# Designing a minibinder for the G domain of Obg

The binder covers a surface of helix and loop where exposed hydrophobic side chains lie among acidic ones. This patch belongs to the OBG-type G domain of the GTPase Obg from Mycoplasma mycoides subsp. mycoides SC.

Target sequence: ADVGFVGLPNAGKSTLLRAISNSKPVVADYPFTTITPQLGVARTKNNDTFIVADLPGLIQGASLGKGLGHQFLKHIERCLVICHIIDASGNFGSEDIIKNYELIRNELKTYNLNLEKRAEIIVLNKMDLDEAQLNLLDEKIINYFKNKKVIQISGLKKENIDQLLFMIYEELK

Starting binder, 77 residues: GAEFFRKVIRVMVRLVKRARHAKEQIEAGSKNIKEYKEDYRIVRIMLRVLLRILKRLAKRDPAYKEPYEIVKKVLSQ

Modelled complex:
């Protein structure tokens, strides 16, 4: 995989992966023995392509032992960019957005796979919601993310997805 | 609910204060006038986003009508 997607369960990661790959993930039929990596193909408007994956799924697969885990580890090692999907609507404002971001960042460190050192694109999702728009008017949020690569999208409404794909491709070059 | 309303008011107050401060510094001929002009431009963009949100909220809840008018007035200046 070229790009790994991470985020808390409610961040909208699955919706976004479906929107950018225009294909359904392959669901593995082999509980207890084999998990097939769920990979998708993304295409920019300029017809550049790259492979996207659900990074937690790859990490879970890597724990299966030498034979099966090795395939998943190879996908993780090739993953040059992390797309961190965040629900920008939060529950009570800017503190939840920053806390949720840091929770995932700390989790990435625990895997000991150098994932926290990879290039990161922060994807502020659910921007079709008023709560998300309001949260991004908060100076605390603006200041926290000002030196990071950030993009605002709506996976549900498919807003700004083309720009996300261009941004990802630029990071992969 | 009541928590969301309080959050809207908190954001409004912060942005209005920021806009007024920047405008005051510009009018006083502050040494940092270029920085205050850029800040004023940015905060007015933020206020326009807030105004759009307030317009939708006020259609459903009269409590948002006064905040809407406040932001509208600030932007008219």
């Amino acid at each position: 995989a070229d790009v790994g997607f991470v985020g808390l369960p409610n961040a909208g990661k699955s919706t976004l992966l479906r929107a950018i790959s225009n294909s359904k993930p392959v669901v593995a039929d082999y509980p207890f023995t084999t998990i097939t990596p769920q990979l998708g193909v993304a295409r920019t408007k300029n017809n550049d392509t790259f492979i996207v994956a659900d990074l937690p799924g790859l990490i879970q697969g890597a724990s299966l032992g030498k034979g099966l885990g090795h395939q998943f580890l190879k996908h993780i090692e090739r993953c040059l960019v992390i797309c961190h999907i965040i629900d920008a609507s939060g529950n009570f404002g800017s503190e939840d957005i920053i806390k949720n971001y840091e929770l995932i960042r700390n989790e990435l460190k625990t895997y000991n796979l150098n994932l926290e050192k990879r290039a990161e694109i922060i994807v502020l999702n659910k921007m079709d919601l008023d709560e998300a728009q309001l949260n991004l008017l908060d100076e605390k949020i603006i200041n926290y993310f000002k030196n990071k690569k950030v993009i605002q999208i709506s996976g549900l409404k498919k807003e700004n997805i083309d720009q996300l794909l261009f941004m990802i491709y630029e990071e992969l070059k | 609910g009541a928590e969301f309303f309080r959050k809207v008011i908190r954001v409004m107050v912060r942005l209005v204060k920021r806009a007024r401060h920047a405008k005051e510094q510009i009018e006083a001929g502050s040494k940092n006038i270029k920085e205050y002009k850029e800040d004023y431009r940015i905060v007015r963009i933020m206020l326009r986003v807030l105004l759009r949100i307030l317009k939708r909220l006020a259609k459903r809840d009269p409590a948002y009508k006064e905040p809407y008018e406040i932001v509208k007035k600030v932007l008219s200046q």

All structures and outcomes here come from comparing computed models, and none is measured. Each round mutates the current lead, the best design so far. Residues cited with numbers above 77 are the target's, and the rest are the binder's.

## L15V

Leu15, in the binder's first helix, only grazes target Leu137. Is predicted binding better after L15V, or not?

No, it is worse, and the binder has no reliable placement. Leucine may support the helices in a way that the shorter, beta-branched valine cannot.

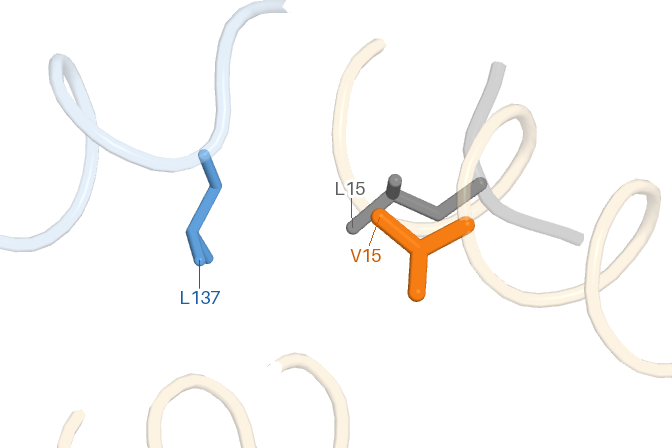
L15V beside target Leu137, with the old side chain gray, the new one orange and target residues blue. Throughout, dashed lines are the polar contacts of just the one model drawn; the text counts only contacts that most of the models share.

## K7S

Lys7, in the first helix, rests against target Gly93 and Leu134 and hydrogen-bonds to Asn135. What is the impact of K7S?

Predicted binding strength decreases. No dependable bound arrangement emerges, and serine is probably too short to replace lysine's contacts.

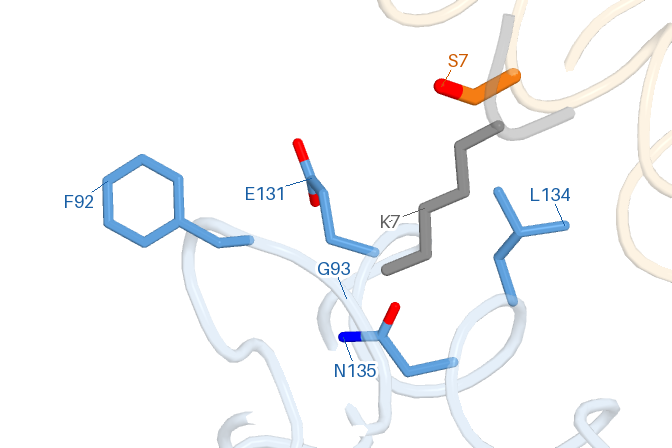
K7S with target Phe92, Gly93, Glu131, Leu134 and Asn135.

## R56K

Arg56, in the second helix, forms a salt bridge with target Asp130. Is the R56K variant a stronger or weaker binder than the current lead?

Weaker, by prediction, and its position on the target is uncertain. Lysine keeps the charge, so arginine's reach or its broad guanidinium group may matter.

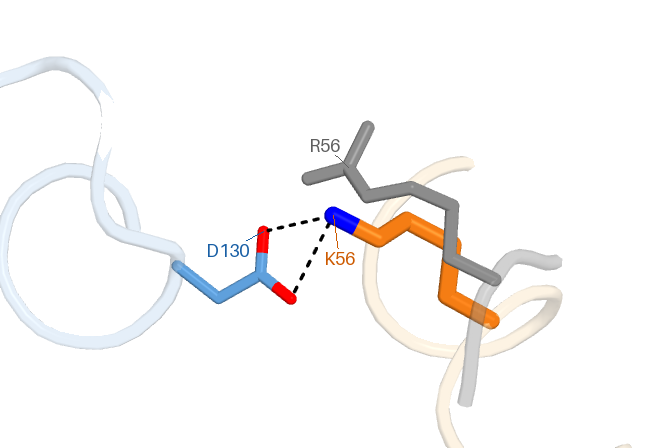
R56K beside target Asp130.

## V43Y/M46L

In the second helix, Val43 makes no lasting target contact, while Met46 lies against Leu137 and Ile142. Is binding better after V43Y/M46L?

It is predicted to be about unchanged, so neither mutation is kept. Tyr43 touches and hydrogen-bonds to target Glu139, and Leu46 retains methionine's partners. Binder Ile53 loses Asp130 and Leu134, so gains and losses may cancel.

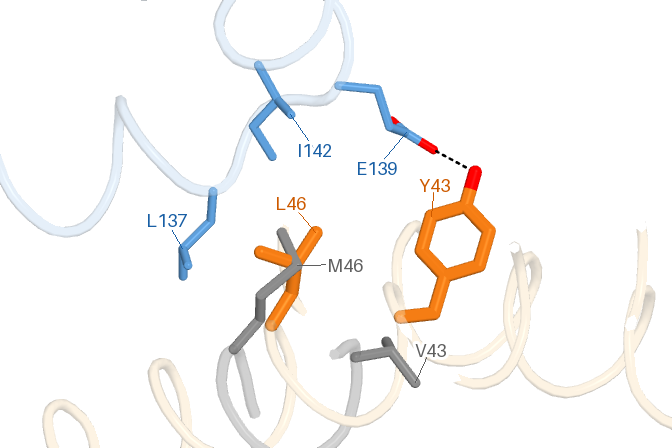
V43Y/M46L with target Leu137, Glu139 and Ile142.

## V8F

Val8, in the first helix, sits against target Leu134. How does V8F affect binding strength?

Computed strength is essentially unaffected, and valine stays. Phe8 still meets Leu134, while binder Lys7 trades Leu134 and Asn135 for a salt bridge with Asp138. The ring seems to rearrange contacts without net benefit.

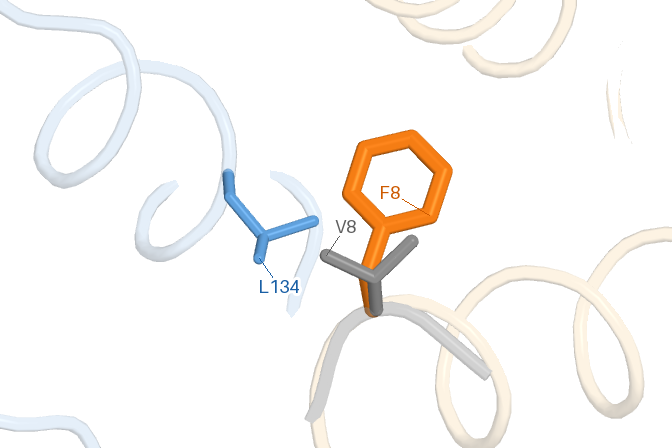
V8F beside target Leu134.

## R52N/R56N

In the second helix, Arg52 brushes target Gln133 and Arg56 pairs with Asp130. Is R52N/R56N stronger or weaker than the current lead?

It is modelled as weaker, with no convincing placement. Losing the Asp130 salt bridge is a plausible cause, consistent with R56K, but the two mutations' effects cannot be separated.

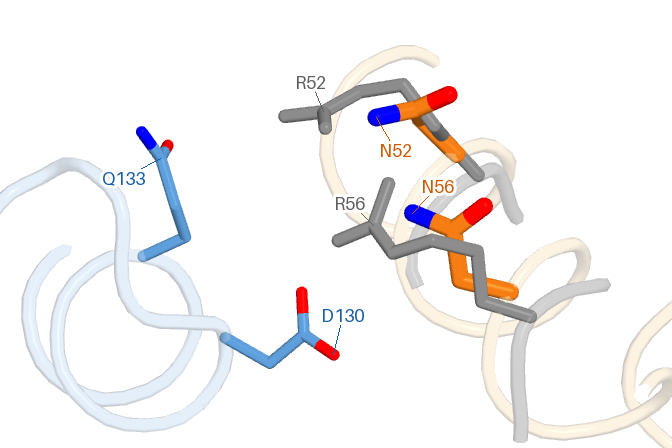
R52N/R56N with target Asp130 and Gln133.

## E3F/V11W

In the first helix, Glu3 scarcely reaches target Phe92, and Val11 nestles against Leu134 and Leu137. Does E3F/V11W improve binding, or not?

No, predicted binding is worse, and the complex is poorly defined. Tryptophan may crowd the target's leucines, although Phe3 could also contribute.

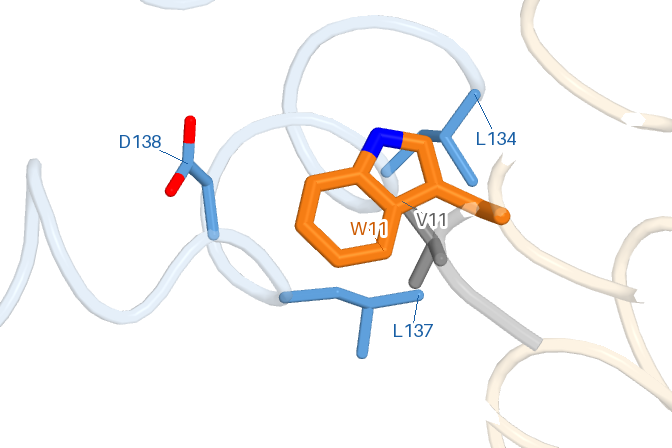
V11W with target Leu134, Leu137 and Asp138.

## I42M/I53L

In the second helix, Ile42 has no persistent target partner, while Ile53 meets Asp130, Gln133 and Leu134. What does I42M/I53L do to binding strength?

Predicted strength increases slightly, and this variant replaces the starting design as the current lead. Met42 also lacks a partner, Leu53 keeps Asp130 and Leu134, and binder Phe4 gains Asp130. These small shifts do not clearly explain the gain or assign it to either mutation.

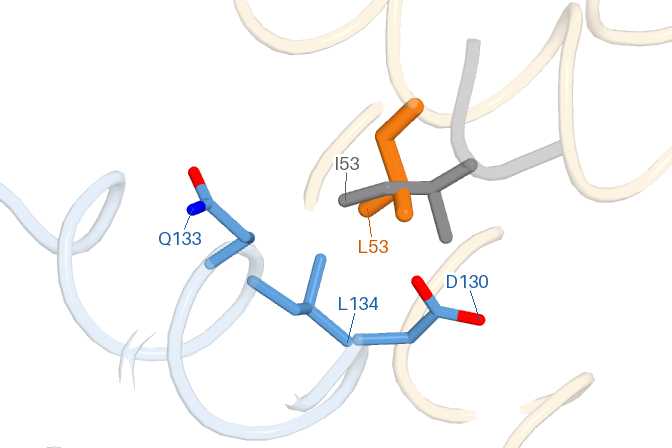
I53L with target Asp130, Gln133 and Leu134.

## V43Y

Val43, now next to Met42, still makes no stable target contact. Is the V43Y variant stronger or weaker than the current lead?

Far stronger, by prediction, and it is carried forward. Tyr43 lies against target Glu139, binder Met42 now reaches Glu139 and Ile142, and binder Arg14 hydrogen-bonds to the Leu137 backbone. The ring appears to help seat this whole edge. Its earlier neutral result came with Leu46, Ile42 and Ile53, so its value probably depends on its surroundings.

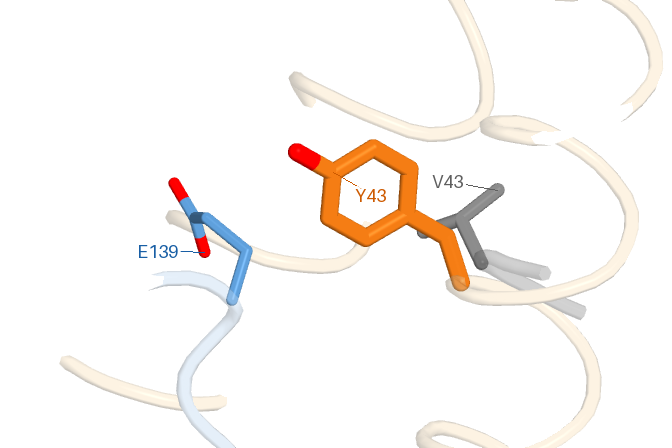
V43Y beside target Glu139.

## K55E

Lys55, in the second helix, has no regular contact with the target. Is binding better after K55E?

No, it is expected to be about the same, and lysine stays. Glu55 also finds no partner, which may explain why reversing the charge matters little, even though binder Met46 loses touch with Glu139.

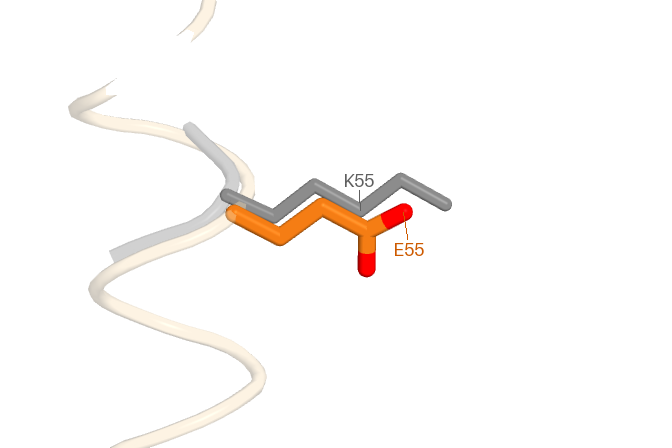
K55E, with no target residue near enough to draw.

## L15Y

Leu15 in the current lead just skims target Leu137. What is the impact of L15Y?

Predicted binding strength decreases sharply. Tyr15 touches Leu137 and Glu139 and hydrogen-bonds to the Leu137 backbone. However, binder Arg14 loses its bond to that backbone, Lys7 its bond to Asn135, and Met42 its contact with Glu139. The ring may displace more useful interactions. Since valine also fares worse, leucine's size and shape seem to suit this position.

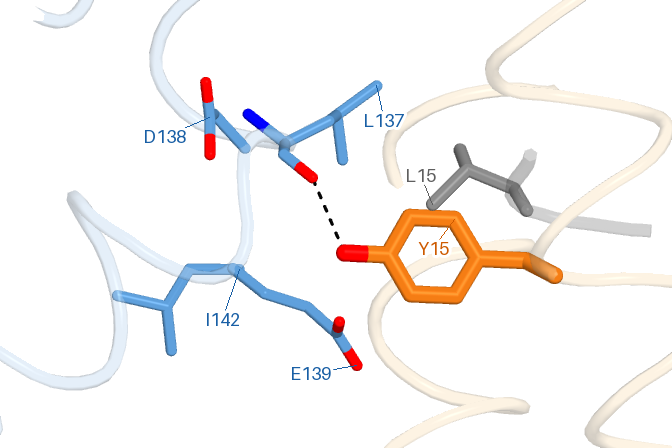
L15Y with target Leu137, Asp138, Glu139 and Ile142.

## E3R

Glu3, near the binder's N-terminus, has no consistent target contact in the current lead. Is the E3R variant stronger or weaker?

Stronger, in the model, and it becomes the current lead. Arg3 forms a salt bridge with target Glu131, probably turning repulsion near this acidic surface into attraction.

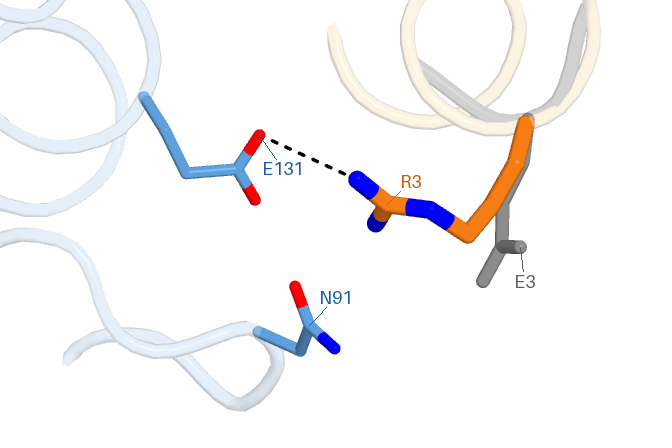
E3R with target Asn91 and Glu131.

## R3Y

Arg3 now pairs with target Glu131. Is binding better after R3Y, or not?

No, it is predicted to be slightly worse, so arginine stays. Tyr3 only brushes Asn91, and the salt bridge to Glu131 disappears, as does one between binder Arg60 and Asp130. Lost charge pairing is the likely cost.

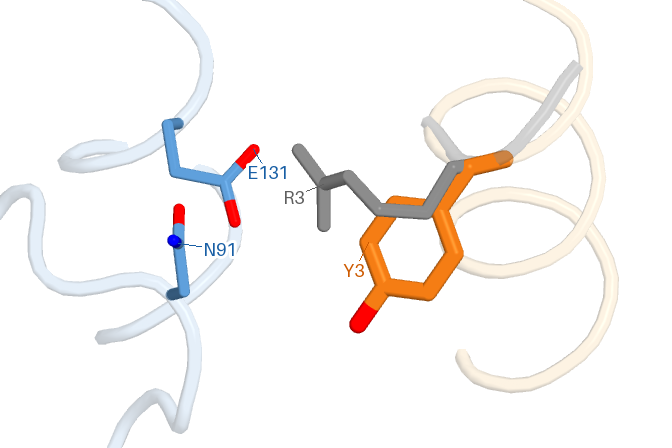
R3Y with target Asn91 and Glu131.

## A28R/R52P

Neither Ala28, in the first helix, nor Arg52, in the second, steadily contacts the target. How does A28R/R52P affect binding strength?

Computed strength decreases. Neither new residue engages the target, but binder Leu53 loses Leu134 and Arg60 loses its Asp130 salt bridge. Proline may distort the second helix, though this round does not isolate it.

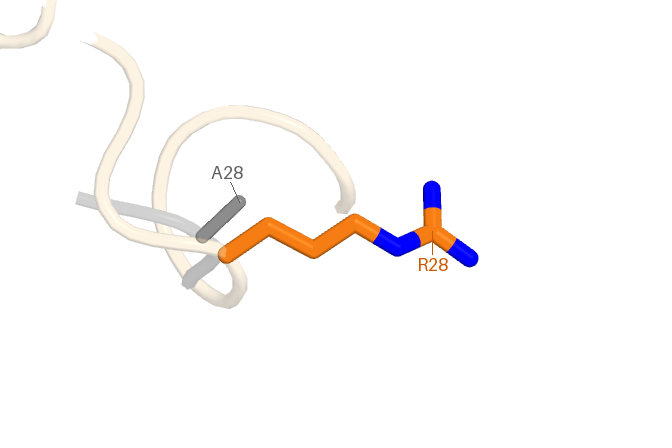
A28R, with no target residue close enough to show.

## M42L

Met42, in the second helix, rests on target Glu139 and Ile142. Is the M42L variant stronger or weaker than the current lead?

Neither, as it is predicted to be about on par, and methionine stays. Leu42 keeps only Ile142, suggesting that this position's Glu139 contact is dispensable.

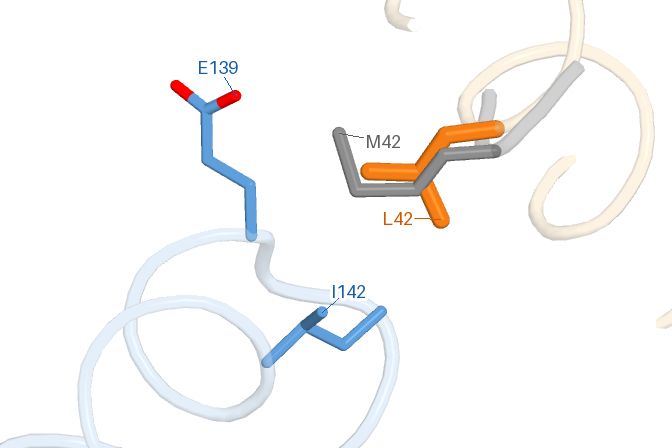
M42L with target Glu139 and Ile142.

## The final design: E3R/I42M/V43Y/I53L

The best design is predicted to bind far better than the start, with moderate confidence in its modelled interface.

Final sequence: GARFFRKVIRVMVRLVKRARHAKEQIEAGSKNIKEYKEDYRMYRIMLRVLLRLLKRLAKRDPAYKEPYEIVKKVLSQ

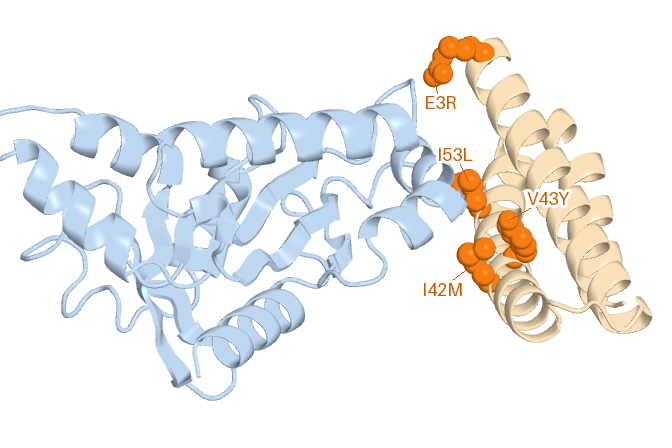
The whole final complex, with the target pale blue, the binder pale orange and side chains that differ from the start as orange spheres.

## What this target wants

The predictions favor a hydrophobic center over target Leu134 and Leu137, supplied by binder Phe4, Val8, Val11, Met46, Val49, Leu50 and Leu53. Beside it, they favor tyrosine at position 43 against Glu139, with methionine or leucine at 42 against Ile142.

Long, positive side chains suit the rim. Binder Arg3 and Lys7 pair with target Glu131, Arg56 and Arg60 with Asp130, and Arg18 with Glu139, while Arg14 hydrogen-bonds to the Leu137 backbone.

The models discourage serine at 7, lysine at 56, and valine or tyrosine in place of Leu15. Tryptophan at 11 and proline at 52 are also suspect, though each appears only alongside another mutation. New contacts look most useful when the existing ones survive.